# A nanobody on the helices and loop of DksA

The surface this nanobody covers is made of several helices and a loop, where a tryptophan and small nonpolar side chains lie among lysines, arginines and glutamates. It belongs to DksA, an RNA polymerase-binding transcription factor from Pseudomonadota.

Target sequence: MVAIDNYIPSESEEYMCEKHLEYFRDKLQNWKEEIISNSKLTLENLQEKNSFPDDTDRASNETDRSIELRARDRQRKLISKIDKALKSIEDGEYGYCEETGDPIGLARLEARPTATLSVEAQERHERNEKIYRFK

Starting nanobody: DVQLVESGGGLVQPGGSLRLSCAASGFDALYYALGWFRQAPGKEREFIGAINWFLGSTYYEVSEKGRFTISRDNSKNTLYLQMNSLRPEDTAVYYCAAMYMIGPSFEPAYWGQGTLVTVSS

Backbone model:
């Protein structure tokens, strides 16, 4: 089976055609697999150093634990978003705004394949002009 | 702790080219997109484009497509902006930004200090 690594979704194709869906499905699956693999390597490193940090004393130990907890939370949240996106591909809903039904857009999904809102819906949730948004 | 350091700005003639660099450190590629913004005097900061750092996919703001190319060197953790056919309206401070992928939008979480690009005859 030949992987199509050179394919890039284009506006000349029907929005969310089978090639678009397959492209994003593959990217999302690959991303999820790497997060899981990276998490496994992190656990192995911690087990090698014992469950407790080898030089646990004072603020260093508290800082290391805080960093690890935030990293695990980021992993869990991103995996959840990837799984949601994969489910929406399966359900035929991928690529359309959850609130308005409008297309999210290929450009936005290329950079953020887990996006669930159109630019207009996203603008309603943002308060600060510094928060950048796709046009 | 994410740190972003831009370089490569300077004075160029209209029609010229310039390549900006952003040395990035302290971020986890799985969770960030890195991108370029610019701010002309008296204007709001304007998005140019970004790379999802793990997936490698790029996105460009439509109005600048074709003149600007975003690329990266993973071995050096460096983001690049190649700018061609420069015009006086491209004069701005150019910023590198790291944008967290988990939130509902591209929210820049970290900014570089900026590098000035001046396009003048």
């Amino acid at each position: 089976m030949v992987a199509i690594d050179n394919y890039i979704p284009s506006e000349s194709e029907e929005y969310m055609c089978e090639k678009h869906l397959e492209y994003f499905r593959d990217k999302l699956q690959n991303w999820k697999e790497e997060i899981i693999s990276n998490s496994k390597l992190t656990l192995e490193n911690l087990q090698e150093k014992n469950s407790f940090p080898d030089d646990t004393d004072r603020a260093s130990n508290e800082t290391d634990r805080s960093i690890e907890l935030r990293a695990r939370d980021r992993q869990r949240k991103l995996i959840s978003k990837i799984d949601k996106a994969l489910k929406s591909i399966e359900d035929g809903e991928y690529g359309y705004c959850e609130e308005t039904g409008d297309p999210i857009g290929l450009a936005r999904l290329e950079a953020r394949p887990t996006a669930t809102l159109s630019v207009e819906a996203q603008e309603r949730h943002e308060r600060n002009e510094k928060i950048y948004r796709f046009k | 702790d994410v740190q972003l350091v831009e370089s490569g700005g300077g004075l160029v003639q209209p029609g010229g080219s310039l390549r900006l660099s952003c040395a990035a450190s302290g971020f986890d590629a799985l969770y960030y997109a890195l991108g370029w913004f610019r701010q002309a005097p008296g204007k709001e900061r304007e998005f140019i484009g970004a790379i999802n750092w793990f997936l490698g996919s790029t996105y460009y703001e439509v109005s600048e497509k074709g003149r600007f190319t975003i690329s990266r060197d993973n071995s050096k953790n460096t983001l690049y902006l190649q700018m061609n056919s420069l015009r006086p309206e491209d004069t701005a401070v150019y910023y590198c930004a790291a944008m967290y992928m988990i939130g509902p939008s591209f929210e820049p979480a970290y900014w570089g200090q900026g590098t000035l690009v001046t396009v003048s005859s």

All structures and binding effects here are computed, not measured. Numbering runs sequentially along each chain, without an antibody scheme. Each variant adds its edits to the incumbent, the best binder so far, which is initially the starting nanobody.

## CDR2 and its neighbours

Is the L55I, S57I variant a better binder than the incumbent? In CDR2, Leu55 rests against target Lys27, Trp31 and Pro113, while Ser57 touches target Glu110 and hydrogen-bonds to its backbone.

Prediction: No, it is a far poorer binder, and the start remains the incumbent. No reliable pose emerges. Isoleucine branches close to the backbone and may fit this loop badly, and it lacks serine's hydroxyl.

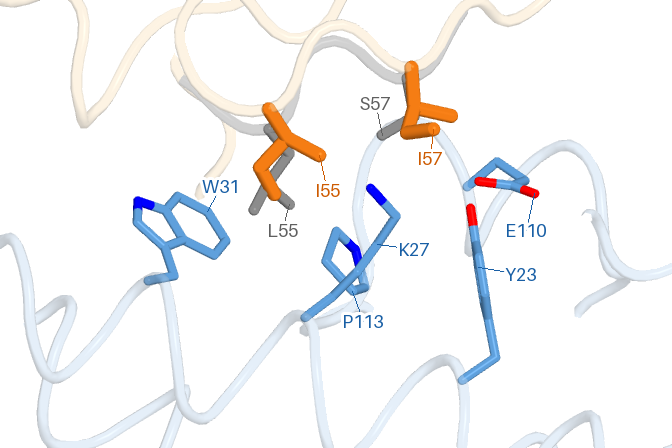
L55I and S57I overlaid on the incumbent's pose, with old side chains gray, new ones orange, and target residues including Lys27, Trp31 and Glu110 blue. Here and below, any dashes link polar atoms that lie close in one sampled model; a bond that most other predictions lack is treated as absent in the text.

Is the N52Q, L55Y variant predicted to bind better? Binder Asn52 hydrogen-bonds to the backbone of target Ala111, and binder Leu55 lies against target Trp31.

Prediction: No, it is predicted to be worse and is set aside. Its placement is uncertain, but the longer glutamine may misalign the hydrogen bond, or tyrosine's hydroxyl may lack a partner.

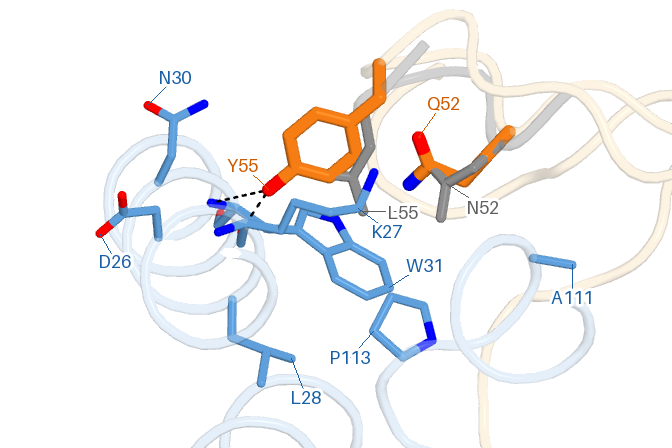
N52Q and L55Y near target Lys27, Trp31 and Ala111.

Is binding preserved with N52W and F106Y? Binder Asn52 bonds to target Ala111, and Phe106 in CDR3 covers target Ala111 and Arg112.

Prediction: No, modelled binding is greatly reduced, so the incumbent stays. There is no dependable pose to inspect, though tryptophan is plausibly too bulky for a site so near the target's backbone.

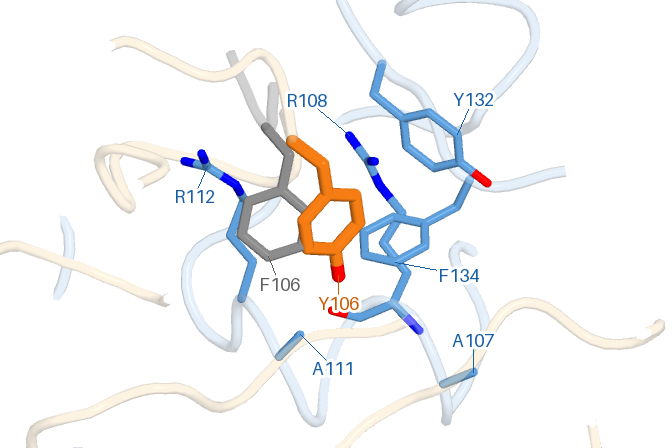
F106Y overlaid on the incumbent's pose, near target Ala111 and Arg112.

## CDR1 and the tip of CDR3

Should L30F with I102V raise any concern about binding? Leu30 in CDR1 nestles among target Glu34, Ile35 and Asn38, with a backbone hydrogen bond to target Trp31. Ile102 in CDR3 touches target Arg74 and Lys77, and its backbone bonds to target Lys81.

Prediction: Yes, binding is predicted to worsen sharply, and neither edit is kept. The new contacts are unresolved. A rigid ring might crowd the helix, while the shorter valine might give up packing.

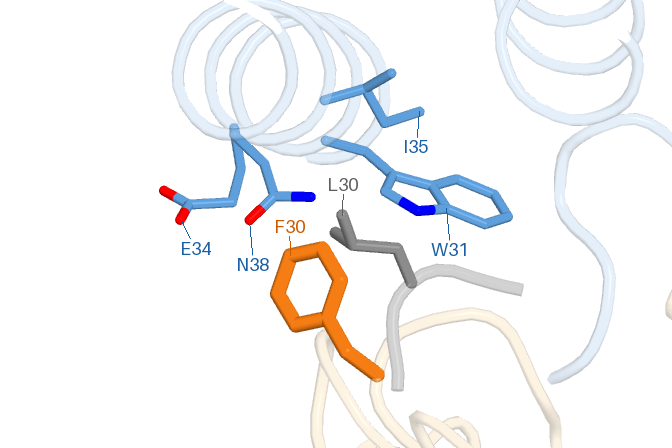
L30F overlaid on the incumbent's pose, near target Glu34, Ile35 and Asn38.

If the incumbent acquires G103Q and P104E, which way does binding move? In CDR3, the Gly103 backbone bonds to target Arg112, and Pro104 only grazes target Arg108, Arg112 and Gln122.

Prediction: Upward, by computation, and this variant becomes the incumbent. Binder Gln103 retains the backbone bond, and Glu104 forms a salt bridge with target Lys81. The pose shifts, parting binder Leu55 from target Pro113 and binder Tyr100 from target Arg74. An acid probably suits this basic patch, although either edit could contribute.

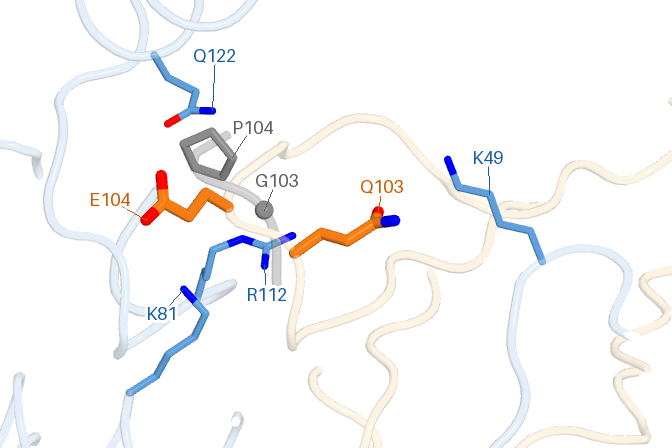
G103Q and P104E near target Lys81, Arg112 and Gln122.

True or false: relative to the incumbent, G26L with F54Y favors binding? Gly26 in CDR1 has no lasting contact, while Phe54 in CDR2 lies along target Asn30, Trp31 and Glu34.

Prediction: False; computed binding is about the same, and the incumbent holds. Binder Leu26 stays off the target, and Tyr54 meets target Trp31 and Glu34, so either ring seems to serve. Extra contacts from binder Leu55 and Glu104 bring no evident benefit.

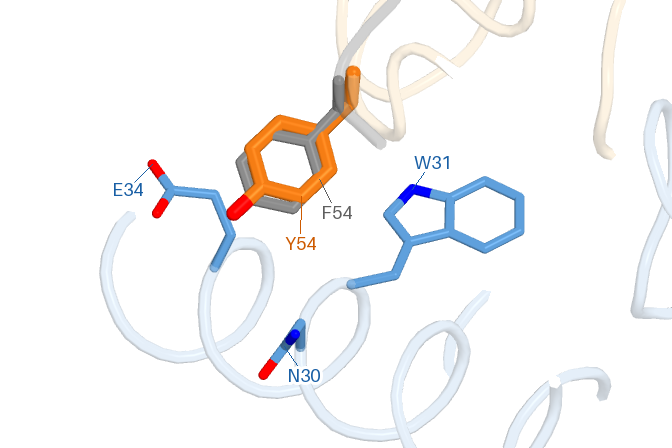
F54Y beside target Asn30, Trp31 and Glu34.

Is the D28N, M101L variant a better binder than the incumbent? Asp28 in CDR1 has no stable partner. Met101 in CDR3 contacts target Trp31 and Arg112, bonding to the latter through its own backbone.

Prediction: No, they are predicted to be on par, and the edits are dropped. Binder Asn28 brushes target Asn38, and binder Glu104 moves its salt bridge from target Lys81 to Arg108. Leucine reproduces methionine's contacts, suggesting that either nonpolar side chain fits.

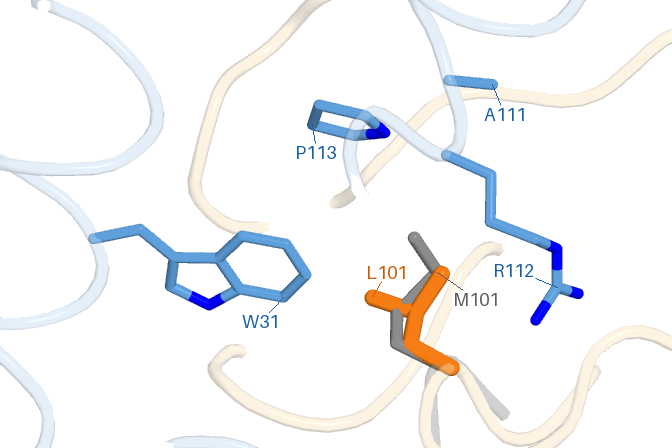
M101L beside target Trp31 and Arg112.

## Binder position 52 and the CDR1 rim

Is the N52E, E104Y variant predicted to bind better? Binder Asn52 now only skims target Trp31, Ala111 and Pro113, while binder Glu104 pairs with target Lys81.

Prediction: No, it is predicted to be far worse and is discarded. No trustworthy pose results. Tyrosine cannot form the salt bridge, and a charge at binder position 52 may be costly in such nonpolar surroundings.

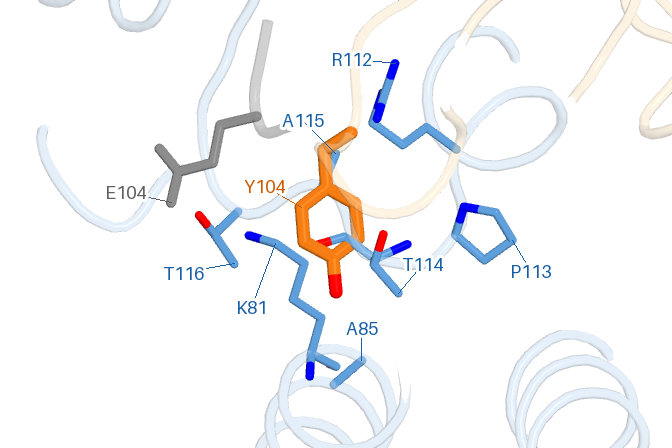
E104Y overlaid on the incumbent's pose, near target Lys81, Arg112 and Thr116.

Is binding preserved with F27Y and N52R? Phe27 in CDR1 makes no persistent contact, and binder Asn52 sits lightly against target Trp31, Ala111 and Pro113.

Prediction: No, expected binding falls steeply, and the incumbent stands. The placement is again unclear. Every larger residue tried at binder position 52 accompanies a loss, which suggests limited room, though each comes with a second edit.

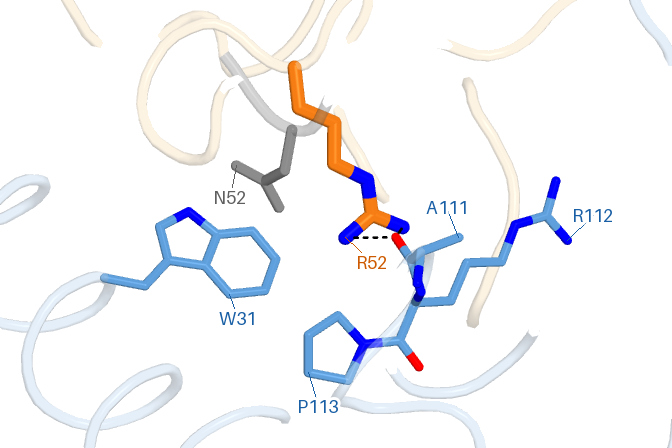
N52R near target Trp31, Ala111 and Pro113.

Should F27R with Y32H raise any concern about binding? Neither Phe27 nor Tyr32, both in CDR1, consistently touches the target.

Prediction: Yes, binding is predicted to worsen, so the pair is left behind. The nanobody adopts a different pose, with its His32 against target Trp31 and its Arg27 still unengaged. The original aromatics may help shape CDR1 from within.

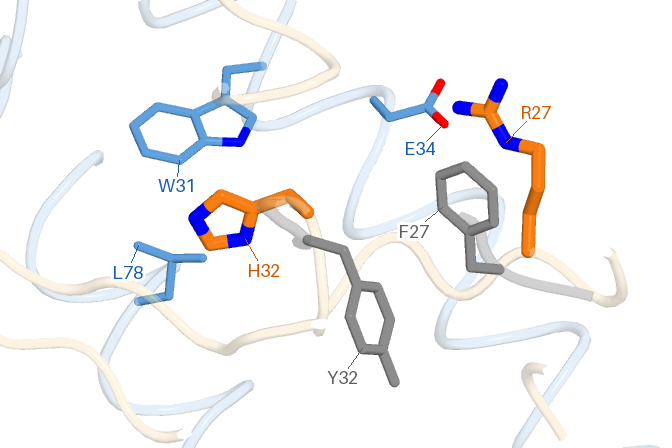
F27R and Y32H near target Trp31, Glu34 and Leu78, with the old binder overlaid on the new pose.

If the incumbent acquires D28N and L55F, which way does binding move? Binder Asp28 lacks a regular partner, and binder Leu55 touches target Lys27 and Trp31.

Prediction: Upward, as modelled, making this the incumbent. Binder Asn28 hydrogen-bonds to target Asn38, and Phe55 spans target Lys27, Trp31 and Pro113. In the shifted pose, CDR2 gains packing against target Arg108, Glu110 and Ala111 but leaves Asn30. A flat ring without a hydroxyl may cover this patch well, though the two edits are not separated here.

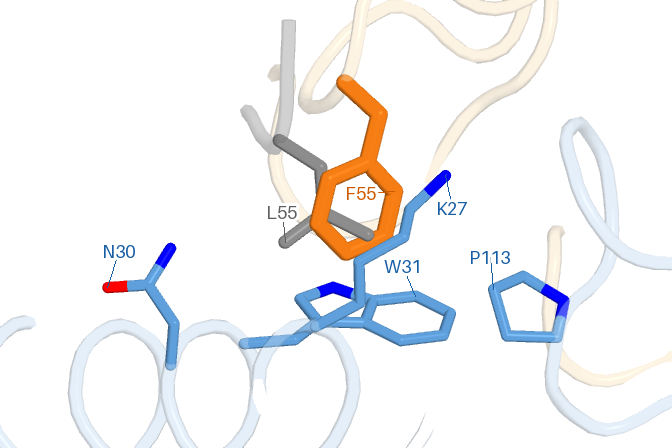
L55F beside target Lys27, Trp31 and Pro113.

## Along the target loop and the neighbouring helix

True or false: L30Y with E104F favors binding? Binder Leu30 sits among target Glu34, Ile35 and Asn38. Binder Glu104 now touches target Ala115 and hydrogen-bonds to the backbone and side chain of target Thr116.

Prediction: False; the pair is expected to disfavor binding strongly and is not kept. The pose is unresolved, but phenylalanine cannot supply glutamate's side-chain hydrogen bonds, and tyrosine may crowd the helix.

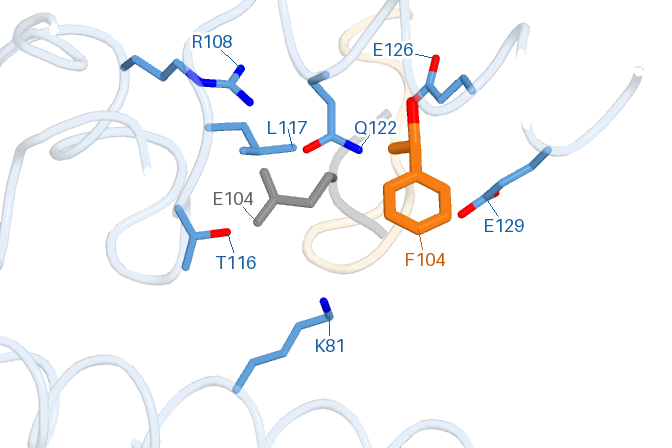
E104F near target Arg108, Thr116 and Gln122.

Is the S57K, F106W variant a better binder than the incumbent? Binder Ser57 hydrogen-bonds to target Lys27 and the Glu110 backbone. Binder Phe106 leans on target Arg112, and its backbone bonds to target Glu126.

Prediction: Yes, it is the better binder by computation and takes over as incumbent. Binder Lys57 lies against target Glu110, Trp106 covers target Ala111 and Arg112, and Glu104 reaches target Gln122. Broader packing and a positive charge near an acid may outweigh losing the old hydrogen bonds and a contact between binder Trp111 and target Phe134.

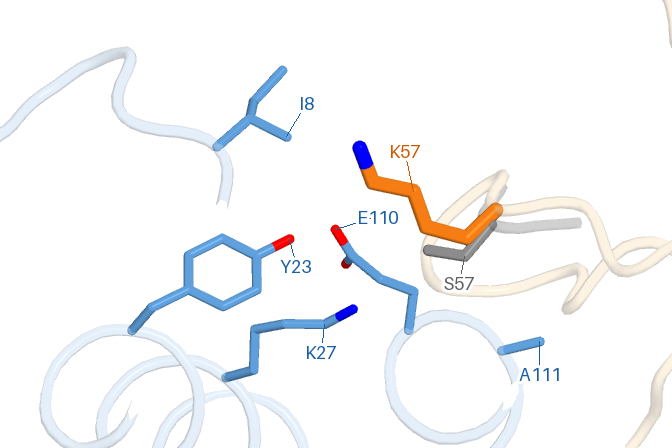
S57K near target Tyr23, Lys27 and Glu110.

Is the E104Q, S105F variant predicted to bind better? Binder Glu104 now has a salt bridge with target Arg108 and hydrogen bonds to target Thr116 and Leu117. Binder Ser105 touches target Gln122, and its backbone bonds to target Arg112.

Prediction: No, it is predicted to be much worse, and the incumbent remains. Binder Gln104 still bonds to target Thr116, and Phe105 meets target Leu117, Gln122 and His125. However, the salt bridge disappears, and binder Tyr100 and Met101 lose their backbone bonds to target Arg112. Lost charge, added bulk or both may unseat CDR3.

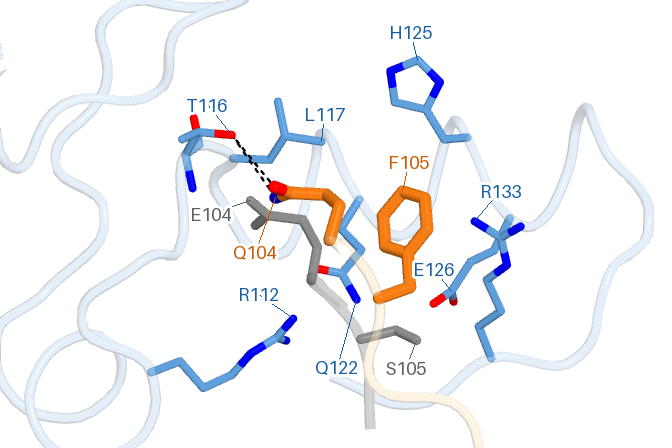
E104Q and S105F near target Arg112, Thr116, Leu117 and His125.

Is binding preserved with L30H and Y100T? Binder Leu30 contacts target Glu34, Ile35 and Asn38, while Tyr100 in CDR3 bonds to target Arg112 through its backbone.

Prediction: No, computed binding is greatly reduced, and neither edit carries forward. With no settled pose, the cause is uncertain. Histidine may be too polar for leucine's site, or the tyrosine ring may support the shape of CDR3.

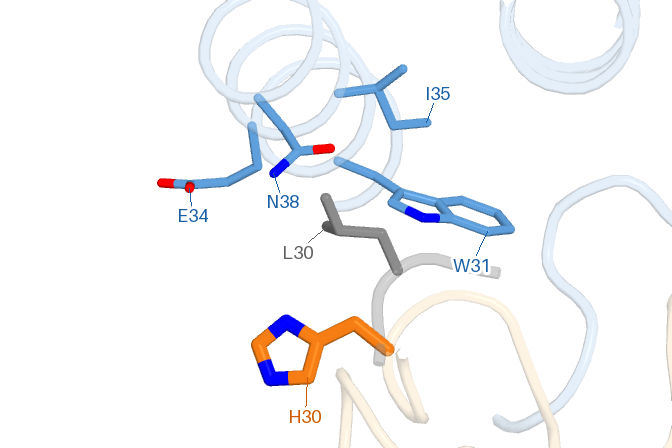
L30H overlaid on the incumbent's pose, near target Glu34, Ile35 and Asn38.

## The aromatic contacts and their flanks

Should F55L with W106F raise any concern about binding? Binder Phe55 covers target Lys27, Trp31 and Pro113, and binder Trp106 covers target Ala111 and Arg112.

Prediction: Yes, binding is predicted to weaken, so the larger residues stay. Binder Leu55 misses target Lys27, Phe106 misses target Ala111, and Tyr100 loses its bond to target Arg112. Since binder Asn28 and Lys57 are still present, the larger pair appears to matter in itself, probably by covering more surface.

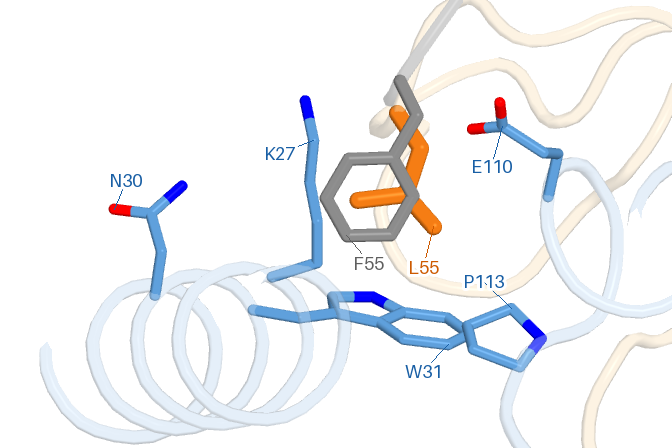
F55L beside target Lys27, Trp31 and Pro113.

If the incumbent acquires F54Y and Y59R, which way does binding move? In CDR2, Phe54 touches target Trp31 and Glu34, and Tyr59 rests on target Ala107 and Arg108.

Prediction: Steeply downward, as modelled, leaving the incumbent in place. The pose shifts, and binder Tyr54 keeps the ring's contacts while Arg59 scarcely reaches target Ala107 and Ala111. F54Y appears earlier in a neutral variant, so suspicion falls on Y59R, which puts a positive charge near target Arg108.

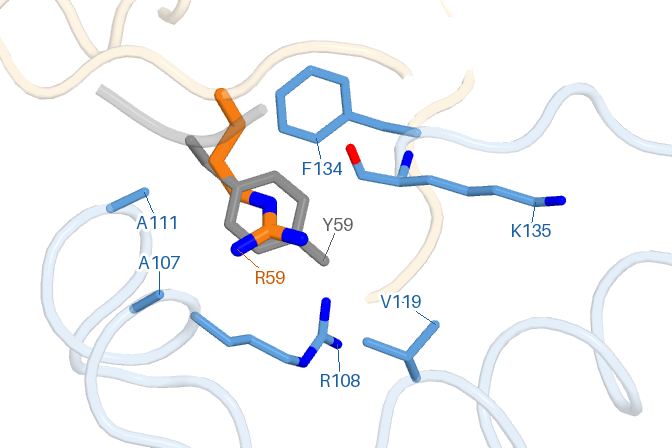
Y59R near target Ala107, Arg108 and Ala111.

True or false: L30T with S105G favors binding? Binder Leu30 fits against target Glu34, Ile35 and Asn38, while binder Ser105 contacts target Gln122 and Arg112.

Prediction: False; the pair is predicted to disfavor binding heavily and is dropped. No firm placement emerges. Threonine may be too short and polar to replace leucine, and glycine may loosen CDR3.

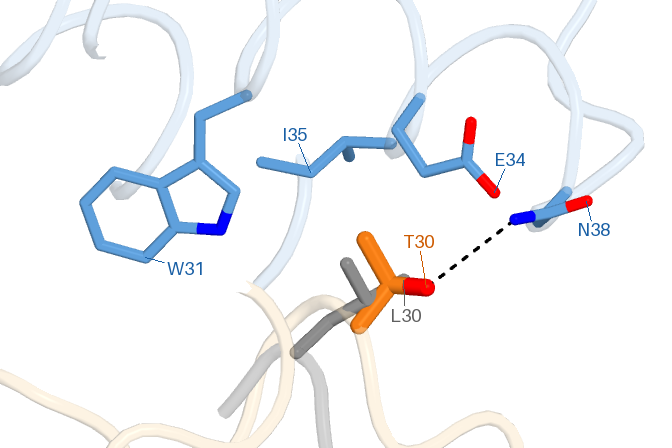
L30T beside target Glu34, Ile35 and Asn38.

## The whole interface

The best design carries D28N, L55F, S57K, G103Q, P104E and F106W. It is predicted to bind far better than the start, with a confidently modelled interface.

Final nanobody: DVQLVESGGGLVQPGGSLRLSCAASGFNALYYALGWFRQAPGKEREFIGAINWFFGKTYYEVSEKGRFTISRDNSKNTLYLQMNSLRPEDTAVYYCAAMYMIQESWEPAYWGQGTLVTVSS

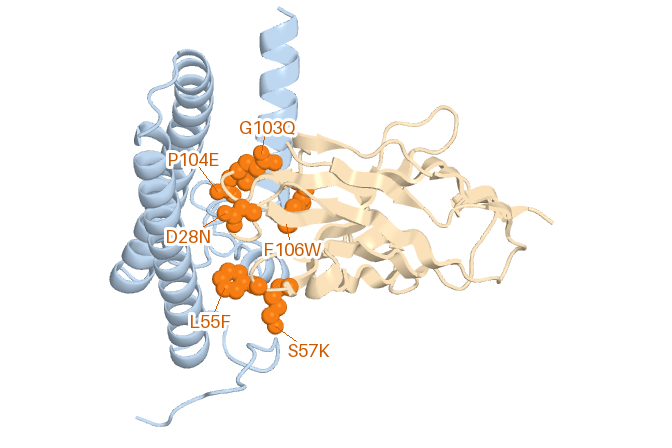
The final complex, with the target pale blue, the binder pale orange, and side chains that differ from the start as orange spheres.

The predictions favor a CDR3 whose backbone hydrogen-bonds to target Arg112 from binder positions 100, 101, 103 and 105. They also favor glutamate at binder position 104, where it can pair with target Arg108 and bond to target Thr116 and Leu117.

Around target Trp31, the preferred binder side chains are nonpolar or aromatic: phenylalanine at 55, a ring at 54, and methionine or leucine at 101. Further along that helix, the favored binder has leucine at 30 and asparagine at 28. Facing target Ala107 through Arg112, it offers a compact asparagine at 52, lysine at 57, tyrosine at 59 and tryptophan at 106.

The predictions argue against enlarging binder Asn52, exchanging Leu30 for a ring or a polar residue, removing the charge of Glu104, replacing Ser105 with phenylalanine or glycine, and putting arginine at 59. Because the edits come in pairs, these preferences are inferences, firmest at binder positions 30, 52 and 104, where several variants agree.